The binder covers a largely nonpolar surface on an alkyl hydroperoxide reductase/thiol-specific antioxidant/Mal allergen family protein from Deinococcus. The patch takes in an active-site-like tryptophan and cysteine, a proline-rich loop and a strand bearing a tyrosine. All structures and binding effects described here are computed, not measured in a laboratory.

Target sequence: MLSTLVALTALQVAPPLRVRDDAGRARLVKPTTRPLLLSFWATWCPPCREELPRLAEAARGGRVQVLAVNYGESPAQVRAYLKRAGLGALPVAFAGPAELNAWPLPGLPASALVDTRGALKAVQYGPLGAAQLKRWLDALPR

Starting 65-residue minibinder: QEEIYPLGDGWKAYVYAEKRDDYYKYYFVFQKRGGPKKLVVVYSPKKEFFSKDSVIKVFEYYLKQ

At the outset, binder strand residue Y43 lies against target C45, P46 and P47 and forms a backbone-to-backbone hydrogen bond with target L108. Binder Y23 and P45 meet target W44, while the binder's helix covers target P104, P106, V123 and Y125. Each step makes substitutions in the binder and is compared with the baseline, the best design so far.

Step 1. What happens when F49W and F50N are made together in a binder loop?

Result: The variant scores about level with the baseline and is not kept. F49 touches target Y71, L105, P106 and G107, and the larger tryptophan trades L105 for L108. Asparagine loses F50's faint contact with target P106. Either both changes matter little or their effects cancel.

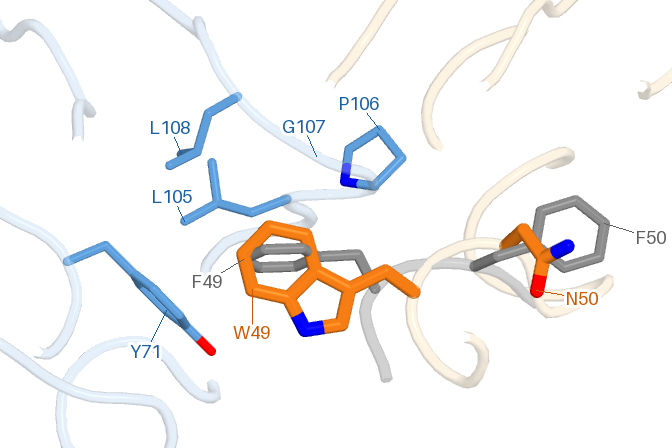
F49W and F50N near target Y71 and L105 through L108, with old side chains gray, new ones orange and target residues blue. Here and below, any dashes link polar atoms that lie close in one sampled model; the text follows the consensus of the predictions, so the two can differ.

Step 2. How does the binder fare with V41F in a strand and V58K in the helix?

Result: It is less likely to bind, by the model, and the pair is dropped. V41 only grazes target G126 and P127, while V58 rests on target P106 and Y125. The variant has no reliable predicted placement, so its contacts are unknown. A bulky ring may crowd the strand, or a charge may suit the nonpolar patch poorly.

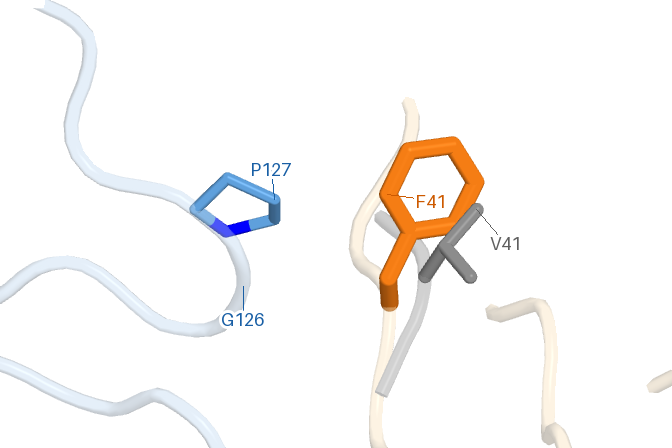
V41F near target G126 and P127, with the variant laid onto the earlier design's pose.

Step 3. What follows from V41W and S44F in that strand, plus F49A in the next loop?

Result: These substitutions are expected to hurt, and the baseline stays. Large rings replace small side chains that skim target G126 and P127 (binder V41) and W44 (binder S44). Alanine removes the ring that reached target Y71 and the P106 loop. The model cannot place this variant with confidence, and no single substitution can be blamed.

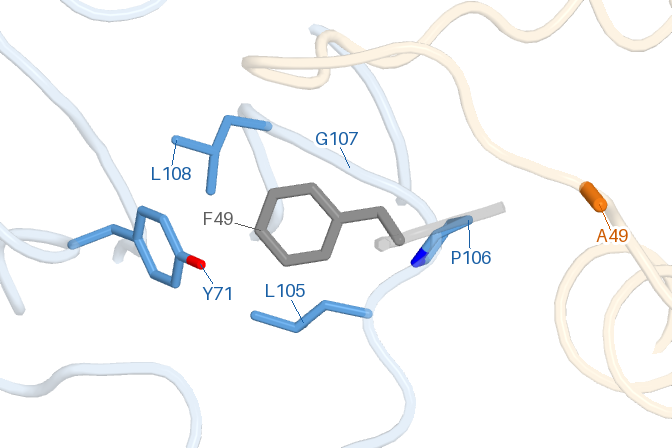
F49A near target Y71 and L105 through L108, with the variant laid onto the earlier design's pose.

Step 4. What is the effect of the loop substitutions Y23R and F49Y?

Result: Predicted binding is about unchanged, and neither is kept. Binder Y23 had touched target W44, and F49 the P106 loop and Y71. Neither replacement keeps a lasting contact, and the binder adopts a different pose, so the tie says little about what these positions need in the original one.

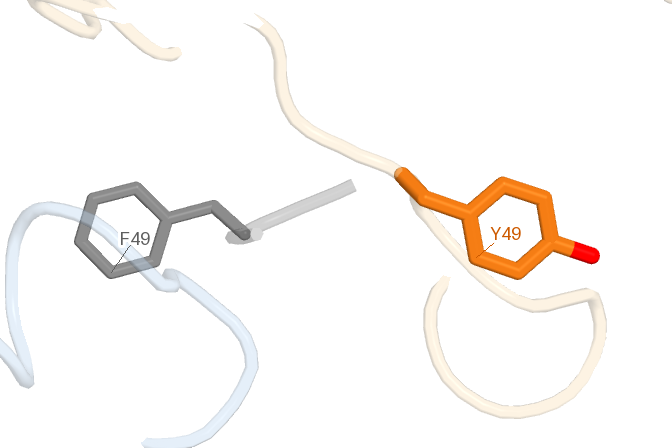
F49Y, with the old binder laid onto the new pose and no target residue close enough to draw.

Step 5. What do E2I, near the binder's N-terminus, and P45R, just past the contacting strand, do?

Result: The variant scores above the baseline and replaces it. Position 2 makes no consistent target contact either way. Arginine, like the proline before it, lies against target W44, where its positive charge could interact with the aromatic ring. Elsewhere, binder V42 gains target Y125, binder Q65 hydrogen-bonds to the backbone of target V123, and binder F49 loses target Y71. Arginine is the likelier contributor, but this step does not isolate it.

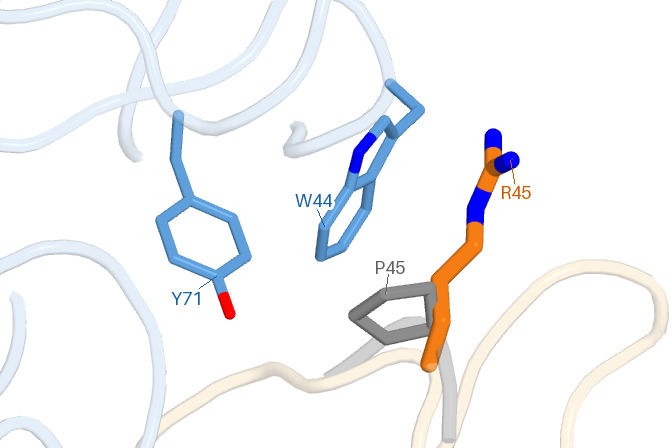
P45R beside target W44 and Y71.

Step 6. How does the loop substitution F50E fare alone?

Result: Glutamate here is expected to hurt and is discarded. In this baseline F50 rests against target P106, whereas the variant has no dependable modelled pose. Since asparagine was tolerated in step 1, albeit with a partner substitution, the trouble may be a negative charge near a nonpolar loop more than the missing ring.

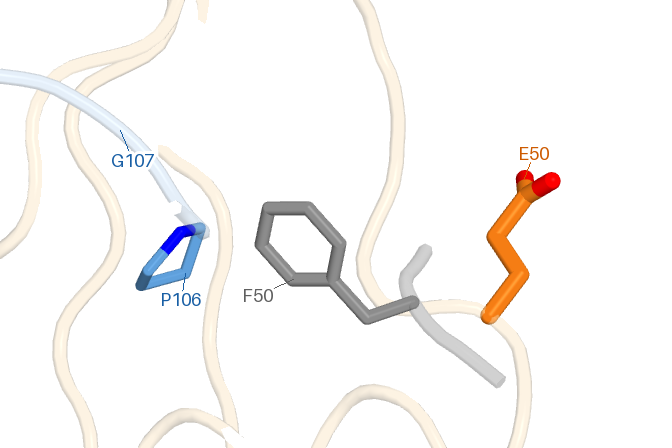
F50E near target P106 and G107, with the variant laid onto the earlier design's pose.

Step 7. What comes of combining R45E in the loop with K57L in the helix?

Result: The model makes this variant less likely to bind, so both are set aside. Binder R45 had met target W44 and binder K57 target P104, but the new placement is too uncertain to read. One positive charge is reversed and another removed, and either could be responsible.

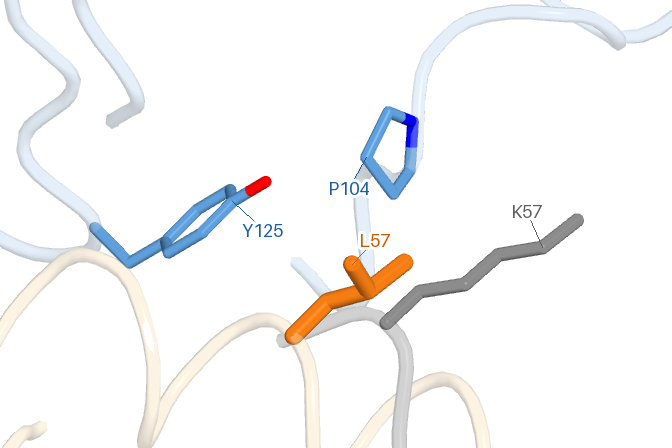
K57L near target P104 and Y125.

Step 8. What happens with Y62V, near the end of the binder's helix?

Result: It scores far above the baseline and is carried forward. Neither tyrosine nor valine touches the target consistently, so direct contacts do not explain the gain. The smaller side chain may let the helix settle better against the rest of the binder, though that is conjecture.

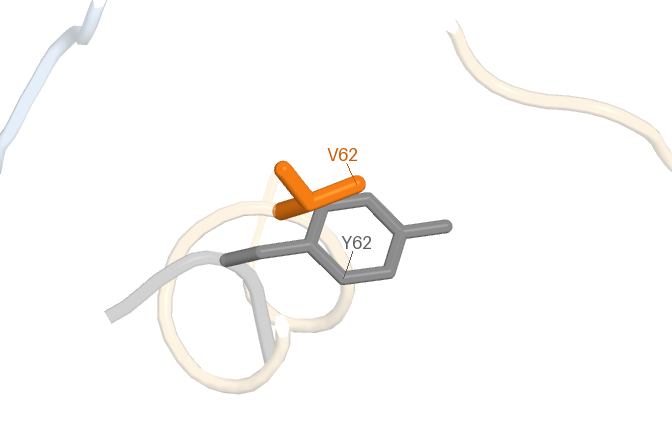
Y62V, with no target residue close enough to draw.

Step 9. How do F50P in the loop and K57R and Y61M in the helix work together?

Result: The trio is expected to help and becomes the baseline. Proline gives up the contact with target P106. Where lysine only brushed target P104, arginine lies against both P104 and Y125. Binder Y61 had hydrogen-bonded to target Q12 and touched P104, L120, V123 and Y125, while the flexible methionine settles on Q124 and Y125.

Binder Q65 moves its hydrogen bond from target V123 to Q124. Binder Y43 gains target C45, binder S54 gains target P106, and binder V40 loses target Y125. A better fit around Y125 is plausible, but the credit belongs to the group.

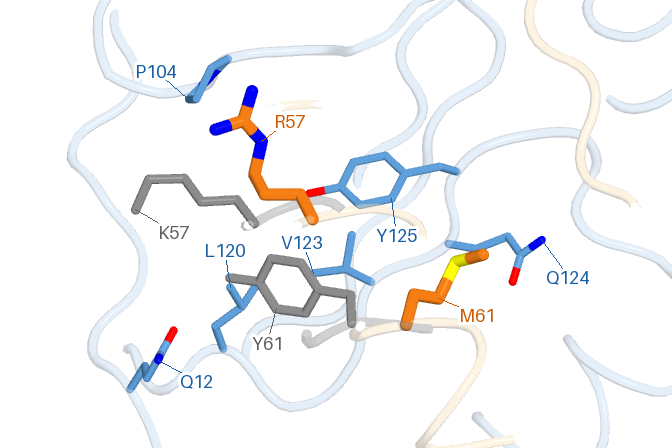
Y61M and K57R with target Q12, P104, L120, V123, Q124 and Y125.

Step 10. What is the effect of E48V in the loop and V55L in the helix?

Result: By the model, the variant is much less likely to bind, and it is rejected. Neither position holds a target contact before or after, yet the pose shifts. Binder F28 and V42 gain target P106, and V40 gains target Y125, but binder S54, R57 and M61 lose target P106, Y125 and Q124, respectively. The substitutions may act indirectly by altering how the helix sits.

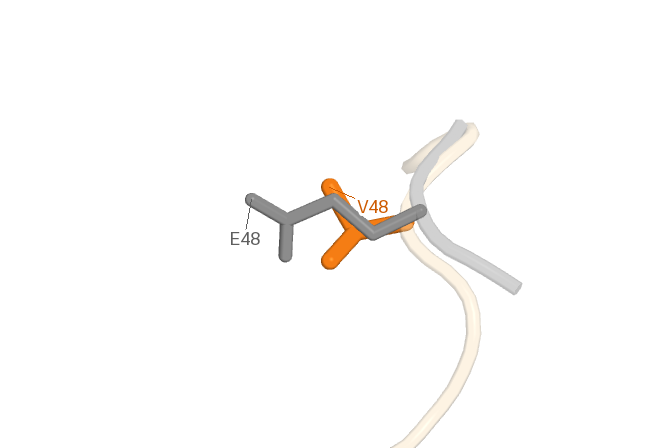
E48V, with no target residue close enough to draw.

Step 11. What do Y43I in the strand and R57L in the helix do?

Result: The pair scores far below the baseline and is dropped. Isoleucine keeps the backbone hydrogen bond to target L108 and contacts with W44, C45 and P47, but loses P46. Leucine keeps target P104 and loses Y125. Binder S54 also leaves target P106, M61 trades target Q124 for V123, and V40 gains target Y125. Both replacements are shorter and may lack the necessary reach.

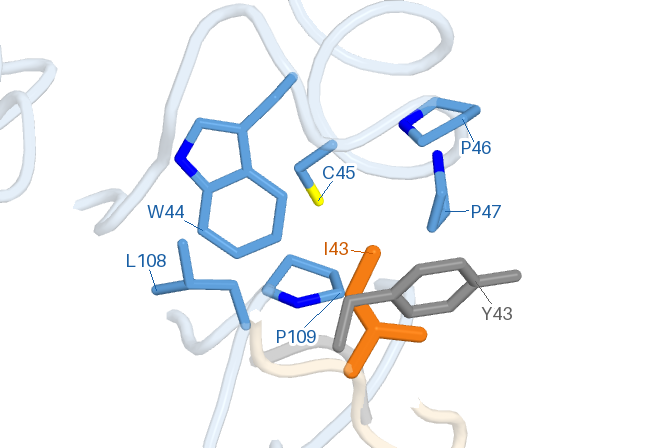
Y43I with target W44 through P47, L108 and P109.

Step 12. How does Y5F, in the binder's first strand, compare?

Result: No clear change in binding is predicted, and tyrosine stays. Neither ring has a regular target partner, so the hydroxyl seems to matter little. Binder M61 picks up target V123 without evident benefit.

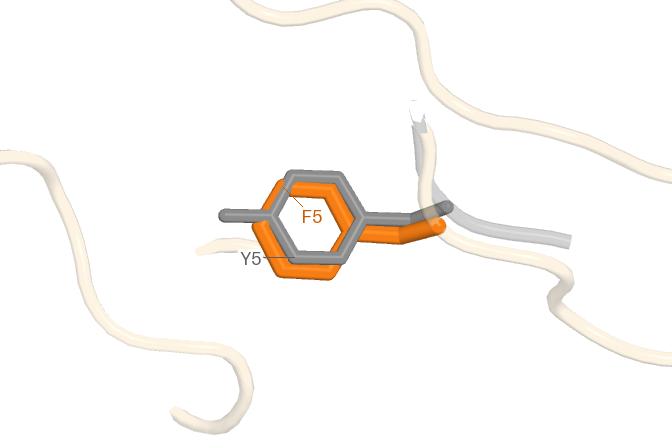
Y5F, with no target residue close enough to draw.

Step 13. What happens with R45M alone?

Result: Methionine is expected to hurt, so arginine remains. The new side chain keeps target W44 and adds Y71, while binder V40 and M61 gain target Y125 and V123, respectively. Extra contacts do not guarantee a better prediction. Along with steps 5 and 7, this suggests that arginine's charged, flat end suits the site beside the tryptophan.

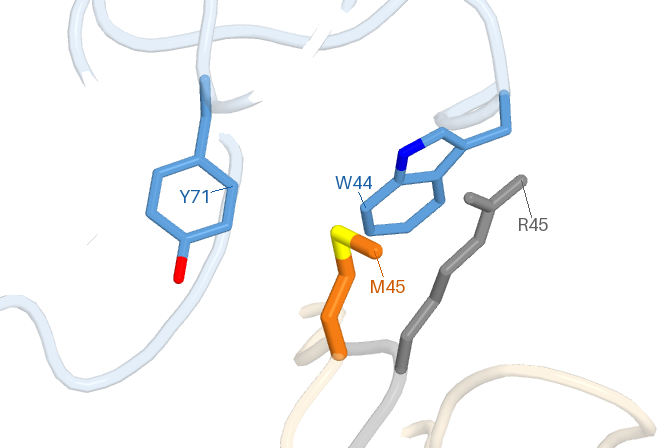
R45M beside target W44 and Y71.

Step 14. What follows from F28I in the binder's third strand?

Result: It scores below the baseline and is not adopted. Both side chains just brush target P106, but the pose moves. Binder Y43 trades target C45 for L108, and binder S54 and R57 lose target P106 and Y125, while binder P50 and V40 pick those up. The phenylalanine may help hold the binder's shape.

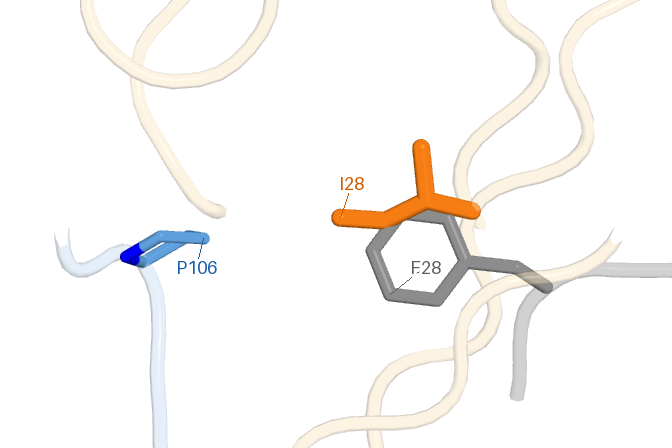
F28I near target P106.

Step 15. How does the binder fare with V42M in the strand and V58W and M61Y in the helix?

Result: The combination is expected to hurt greatly and is discarded. Methionine extends position 42 from target G107 to P106, L108 and Y125 as well. Tryptophan keeps valine's partners, target P106 and Y125, and the restored tyrosine keeps Y125 while trading Q124 for P104 and L120. The pose shifts, with binder S54 losing target P106 and binder R57 losing both P104 and Y125. The added bulk may push the helix out of place.

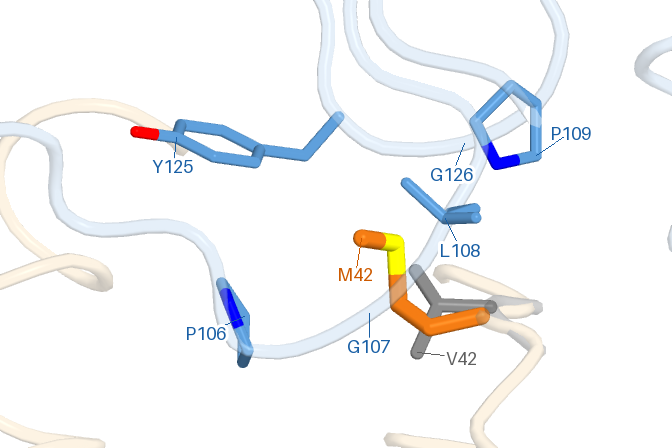
V42M with target P106 through P109, Y125 and G126.

Step 16. What comes of V42T and Y43F in the strand, with S54V in the helix?

Result: Binding is less likely, by the model, and the baseline stands. Threonine still meets target G107, and valine still meets target P106. Phenylalanine keeps target W44, P47 and the backbone bond, and adds contact with L108, but loses C45 and P46. The tyrosine hydroxyl may help seat the ring, though the other substitutions could also contribute.

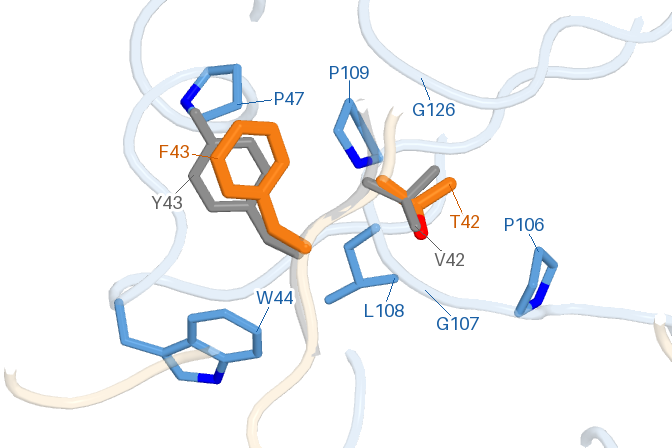
Y43F and V42T with target W44, P47, P106 through P109 and G126.

The best design overall comes from step 9 and carries E2I, P45R, F50P, K57R, Y61M and Y62V. By the model, it is far more likely to bind than the starting design, and its interface is predicted with confidence.

Final sequence: QIEIYPLGDGWKAYVYAEKRDDYYKYYFVFQKRGGPKKLVVVYSRKKEFPSKDSVIRVFEMVLKQ

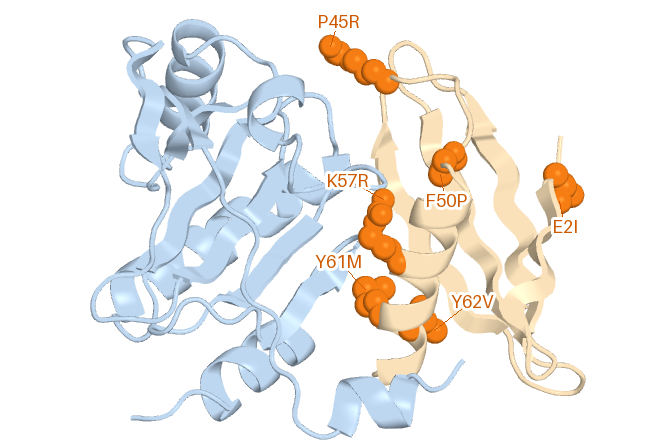
The final complex, with the target pale blue, the binder pale orange and side chains that differ from the start as orange spheres.

The predictions favor a binder that holds both sides of this patch. On one side, binder Y43 spans target W44 through P47 and pairs its backbone with L108, flanked by binder Y23 and R45 at target W44. Arginine is preferred to methionine at 45. On the other side, they favor small side chains at binder 42, 54 and 58 against target P106 and G107, arginine at 57 reaching target P104 and Y125, and methionine at 61 over target Q124 and Y125, with binder Q65 hydrogen-bonding to Q124. Many of these preferences rest on grouped substitutions.

Single substitutions support valine over tyrosine at binder 62 and phenylalanine over isoleucine at 28, although both have little or no target contact, and they argue against glutamate at 50. With less certainty, the predictions disfavor large rings at 41, bulk or charge at 58, glutamate at 45, leucine at 57, replacing Y43, and changes that unseat the helix from target P106 and Y125.